# Shaping a nanobody against a ribosome-associated protein

Our target is a ribosome-associated protein of the HPF/RaiA family from Actinomycetota, or possibly one domain of it. The site spans strands and a helical face, mixing hydrophobic side chains with glutamates and arginines.

Here is the target: MAWTVTVRVGSRVERERFDDLALALEAIEARGRELERTGPRETVNLRVRRFDPAQQVVARIELSGPERFIANVNGGVDVRGDGAVEAFEGRVRRRVIEQRKGESAYAALRRALSPG

And here is our starting nanobody: EVQLVESGGGVVQPGGSLRLSCAASGFTFRLYTVYWYRQAAGIERELIASISVSGKIKYVDSVKGRFTISRDNSENTMYLQMNSLRAEDTGLYYCASSLRLSLSMEGANPDYWGQGTLVTVSS

Numbering runs sequentially along each chain, without an antibody scheme. Every structure and binding outcome we discuss is computed rather than measured.

At the start, the binder's CDR1 sets R30 and L31 against the helical face. In CDR2, V53 rests on target F18 and L23, while S52 and S54 hydrogen-bond to target E16. CDR3 contributes L99, R100 and L101. Each variant makes substitutions in the running best binder.

## 1. V53N+S102Y

The predicted interaction between the target and the V53N+S102Y variant suffers. Beforehand, binder V53 lies against target F18 and L23, and binder S102 grazes target E14 and R15. The variant cannot be placed reliably. Polar asparagine may suit that hydrophobic patch poorly, but the bulky tyrosine could also be responsible.

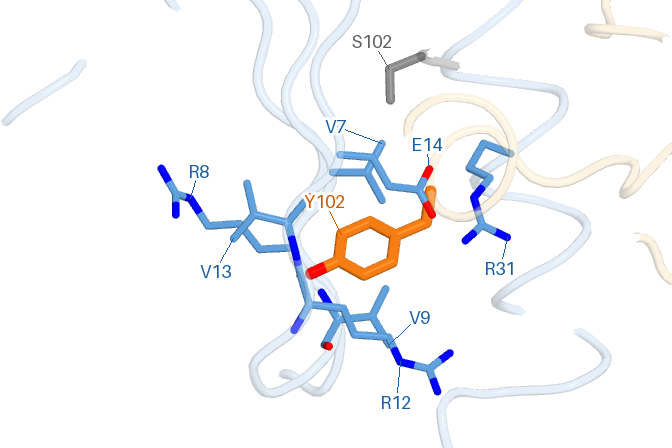
S102Y is overlaid on the earlier pose, with the old side chain gray, the new orange, and target residues including V7, R12 and E14 blue. Each close-up shows one of several predicted models, with close polar atoms joined by dashes; the text counts only contacts that most of the models share.

## 2. L31F+S54R

If the binder takes on L31F+S54R, its modelled engagement with the target is impaired. Binder L31 normally meets target E26 and A30, while binder S54 hydrogen-bonds to target E16 and the R17 backbone. No dependable pose emerges. Both replacements are larger, so crowding at either position is plausible.

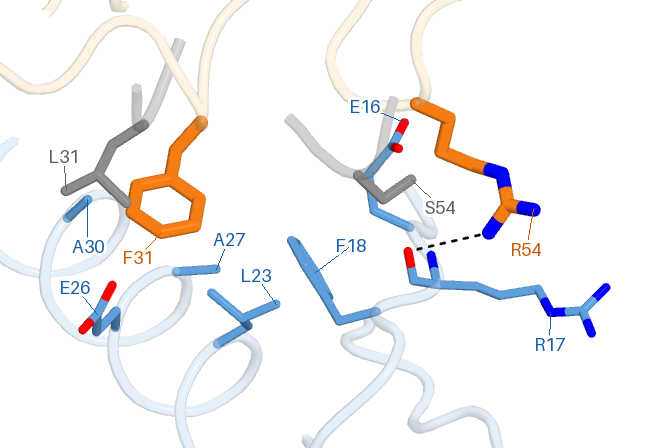
L31F+S54R appears with target E16, R17, F18, E26 and A30.

## 3. R30Q

If the binder undergoes R30Q, its complex is predicted to form less readily. The arginine makes a salt bridge with target E26, which neutral glutamine cannot reproduce. The new pose is uncertain, but this single substitution suggests that the charge pair matters.

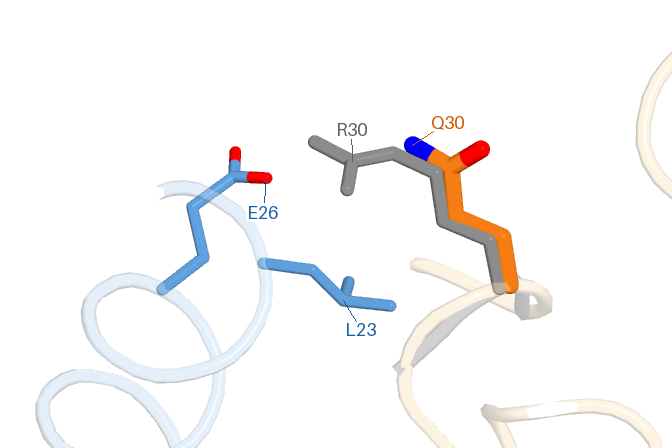
R30Q is overlaid on the earlier pose beside target L23 and E26.

## 4. K56Y+L101Y

Introduced into this binder, K56Y+L101Y is a setback for predicted binding. Binder K56 only brushes target E16 and R17, whereas binder L101 nestles against target V5, V7 and E16. Tyrosine may be too large for the leucine's place, though we have no trustworthy pose and cannot separate the substitutions.

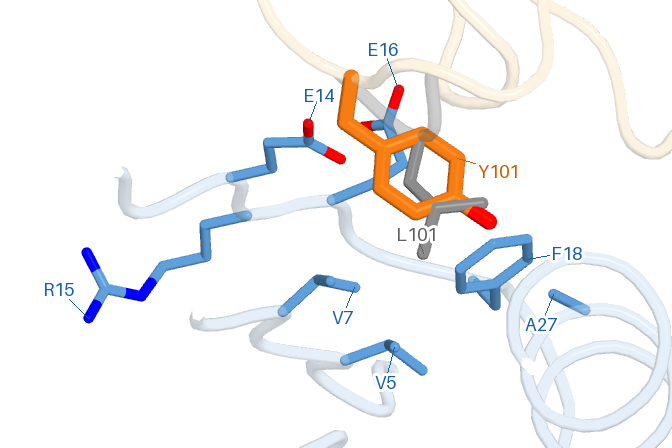
L101Y appears among target V5, V7, E14 and E16.

## 5. L103V

Given L103V, the variant is expected to surpass the running best in binding the target. Neither side chain at this CDR3 position holds a steady target contact, and binder L101 even loses its packing against target E16. The contacts do not explain the gain, though a β-branched valine might alter the loop's shape. We carry L103V forward.

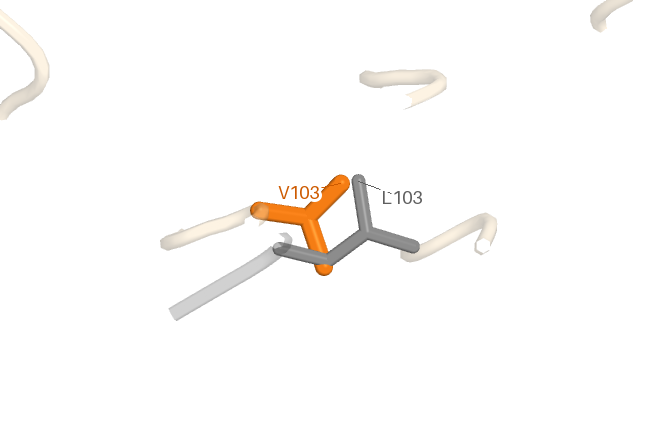
L103V appears with no target residue close enough to draw.

## 6. L101Y+S102T

Consider L101Y+S102T, which greatly worsens predicted binding. In the running best, L101 sits on target V5 and V7, and its backbone hydrogen-bonds to target E14; binder S102 merely skims that strand. The variant has no reliable placement. Both variants containing L101Y lose ground, which casts suspicion on the tyrosine without isolating it.

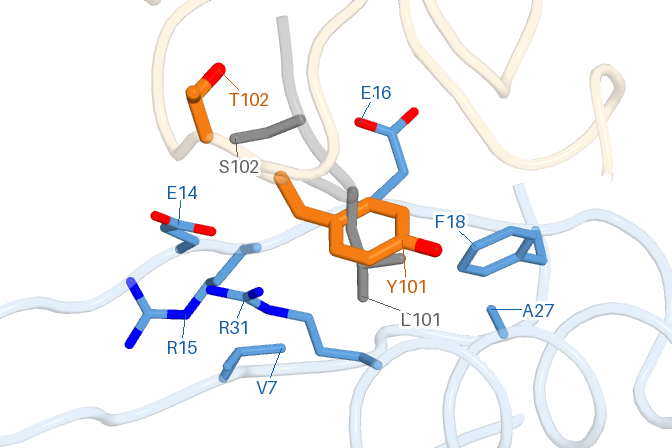
L101Y+S102T appears with target V7, E14, R15 and E16.

## 7. R100T+L101M

The computed interaction between the target and the R100T+L101M variant suffers badly. Binder R100 forms a salt bridge with target E14, despite lying near positive target R12 and R31. Threonine removes that charge, while flexible methionine may fit target V5 and V7 less snugly than leucine. With the pose unresolved, either explanation remains possible.

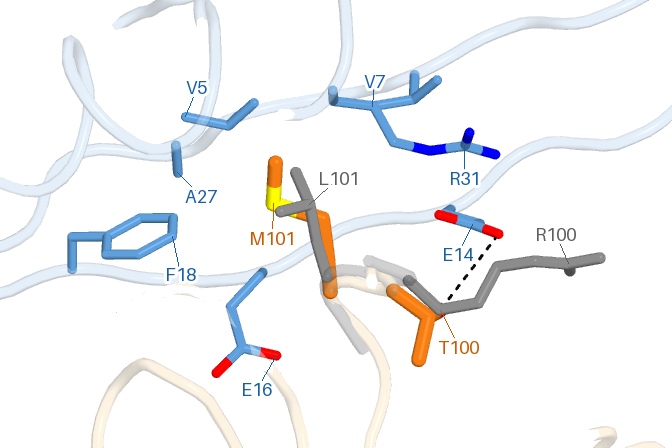
R100T+L101M appears with target V5, V7, E14 and R31.

## 8. S52G+D111N

If the binder takes on S52G+D111N, its engagement is predicted to be enhanced. Binder D111 sits near target E34, negative against negative; neutral asparagine makes only glancing contact and plausibly relieves that repulsion.

Meanwhile, binder positions 52 and 54 lose their hydrogen bonds to target E16. Binder S102 gains a backbone hydrogen bond to target E14, and binder R100 no longer sits close to target R12. We cannot divide the credit, and both substitutions go forward.

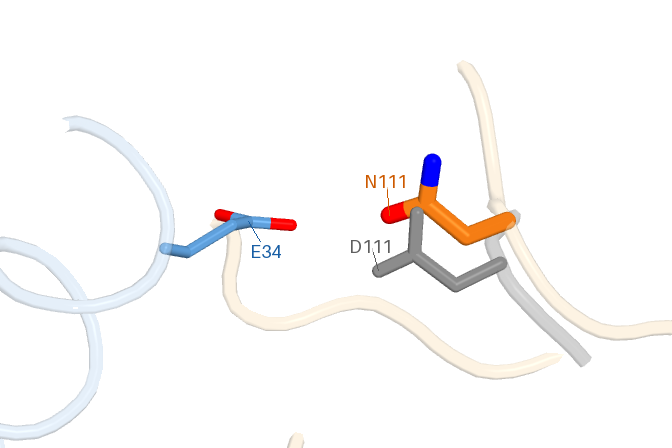
D111N appears beside target E34.

## 9. K56I

If the binder undergoes K56I, its complex is expected to form far less readily. The lysine lies against target E16, and the isoleucine variant yields no credible pose. A branched, wholly nonpolar side chain may be a poor neighbour for that glutamate.

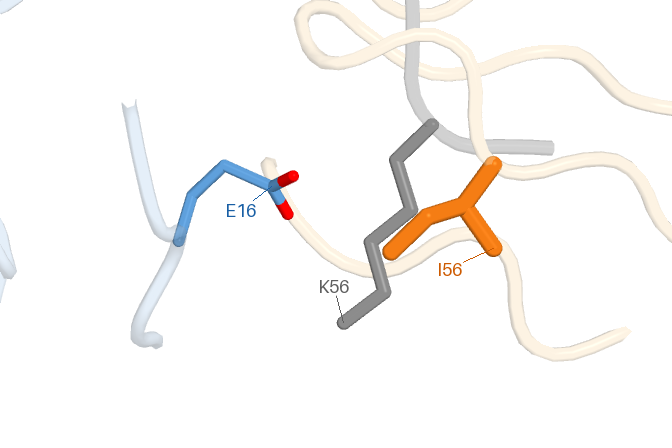
K56I appears beside target E16.

## 10. R30T+R100I

Introduced into this binder, R30T+R100I is a major setback for predicted binding. Binder R30 still pairs with target E26, although binder R100 now only grazes target E14 and R31. We cannot trust the new pose, but removing two positive charges plausibly weakens attraction to this glutamate-rich site.

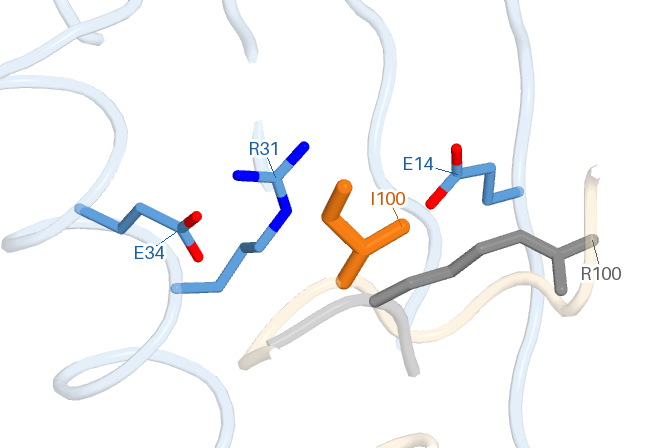
R100I appears with target E14, R31 and E34.

## 11. L31K+S54K

Given L31K+S54K, the variant is expected to fall far short of the running best in binding. Binder L31 rests on target E26 and A30, while binder S54 touches target F18 and hydrogen-bonds to the target's R17 backbone. The variant's placement is uncertain; long, charged lysines may fit either spot poorly.

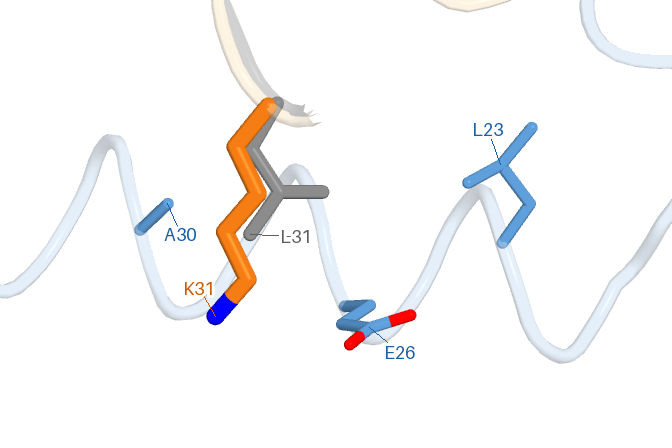
L31K is overlaid on the earlier pose near target L23, E26 and A30.

## 12. L31K

Consider L31K alone, which sharply worsens predicted binding. So this substitution is damaging even without S54K. Again there is no dependable pose, but we can infer that leucine's compact hydrophobic fit against target E26 and A30 matters more than offering that glutamate another positive charge.

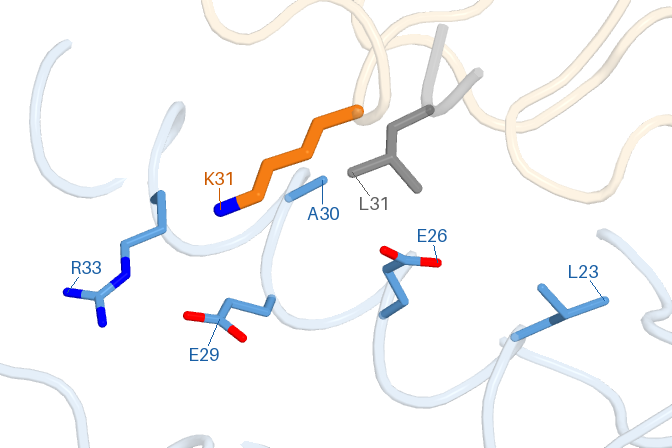
L31K appears with target E26, E29, A30 and R33.

## 13. G52S+K56Y

The predicted interaction between the target and the G52S+K56Y variant benefits. Restored binder S52 hydrogen-bonds to target E16 again, and binder Y56 covers target R17 as well as E16. The backbones of binder V53 and S54 gain hydrogen bonds to target E16, and that of binder L31 gains one to target R31. In exchange, binder L99 leaves target A30, and binder S102 loses its bond to target E14.

Tyrosine's broad ring and polar tip may suit this spot better than isoleucine, although the serine could share the credit. The result also points toward L101Y as the problem in variant 4. We keep both G52S and K56Y.

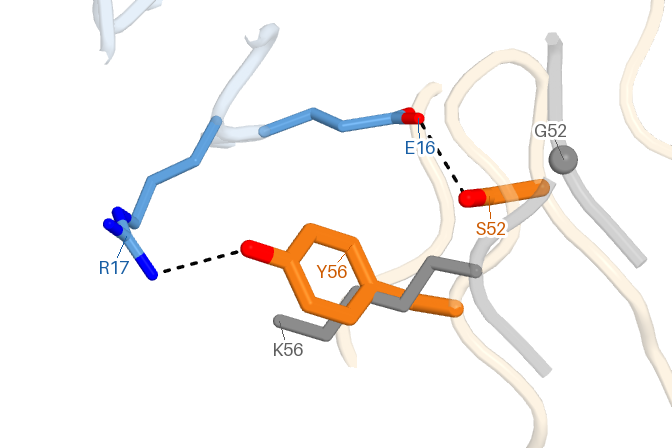
G52S+K56Y appears with target E16 and R17.

## 14. V53G+S54H

If the binder takes on V53G+S54H, its modelled engagement is severely impaired. Glycine removes the side chain resting on target F18 and L23, and histidine replaces a small serine hydrogen-bonded to target E16 and the R17 backbone. Lost packing, crowding or both could be responsible; no reliable pose tells us which.

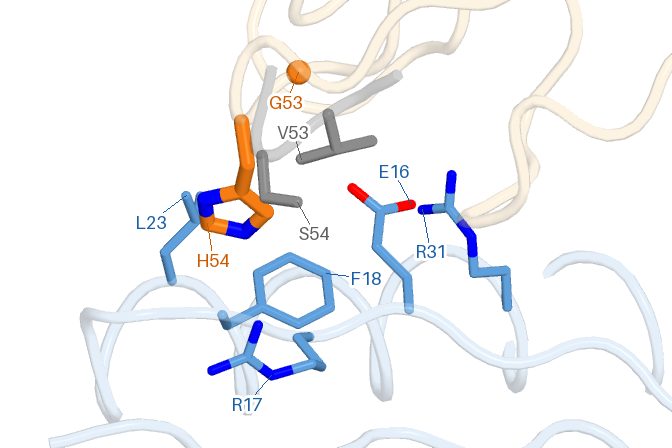
V53G+S54H is overlaid on the earlier pose near target E16, R17, F18 and L23.

## 15. V34L

If the binder undergoes V34L, its complex is predicted to form about as readily. Neither residue at this CDR1 position keeps contact with the target. Binder L101 loses packing against target E14 and R15, with little apparent consequence. The running best keeps its valine.

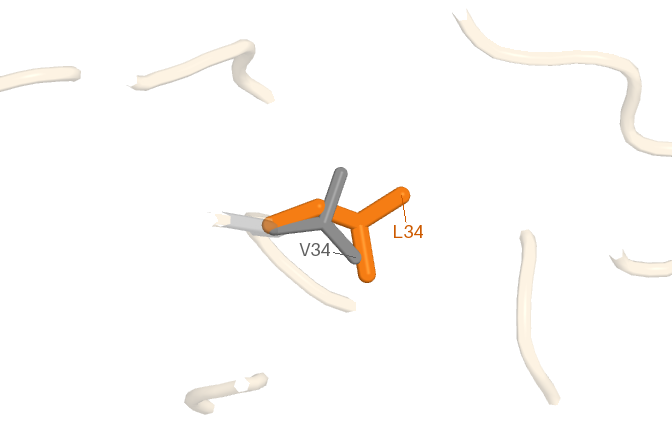
V34L appears with no target residue near enough to draw.

## 16. V103A+S104T

Introduced into this binder, V103A+S104T is a setback for predicted binding. By now binder V103 leans on target R15, whereas alanine only brushes target E16. Binder position 104 makes no lasting contact either way.

Binder L31 and L99 lose backbone hydrogen bonds to target R31, as does binder V53 to target E16. Binder L99 regains target A30 and binder N111 hydrogen-bonds to target E34, apparently without compensating. Changing this loop may shift the wider interface.

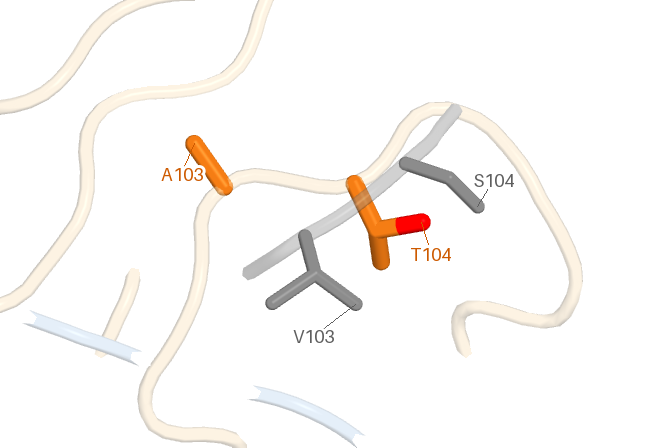
V103A+S104T appears with the old binder overlaid on the new pose and no target residue close enough to draw.

## What this target asks of a binder

Our overall best is variant 13, which differs from the start by K56Y+L103V+D111N. Its predicted binding is far better than the starting design's, with moderate confidence in the modelled interface.

Here is its sequence: EVQLVESGGGVVQPGGSLRLSCAASGFTFRLYTVYWYRQAAGIERELIASISVSGYIKYVDSVKGRFTISRDNSENTMYLQMNSLRAEDTGLYYCASSLRLSVSMEGANPNYWGQGTLVTVSS

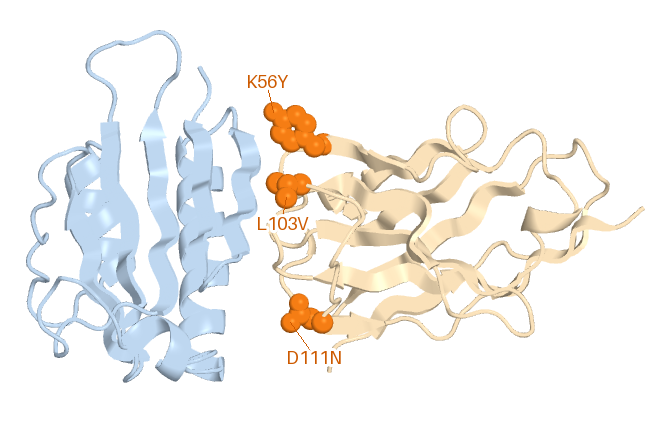
The final complex shows the target in pale blue and the binder in pale orange, with side chains that differ from the start as orange spheres.

The predictions favor compact hydrophobic side chains at the binder's anchors: L31 against target E26 and A30, V53 against target F18 and L23, and L101 against target V5 and V7. Binder L99, never varied, adds packing on target R31 and E34.

Around these, they favor partners for the target's glutamates: binder R30 for target E26, binder R100 for target E14, and the small hydroxyl side chains of binder S52 and S54 for target E16. They also favor valine at binder position 103 and, on evidence from paired substitutions, tyrosine at 56 and neutral asparagine at 111.

They argue against lysine at binder position 31, isoleucine at 56 and loss of the charge at 30. More tentatively, they discourage enlarging 54 or 101, stripping the hydrophobic side chain from 53, or removing the arginine at 100. Acidic as this site is, positive charge appears useful only where the side chain also fits.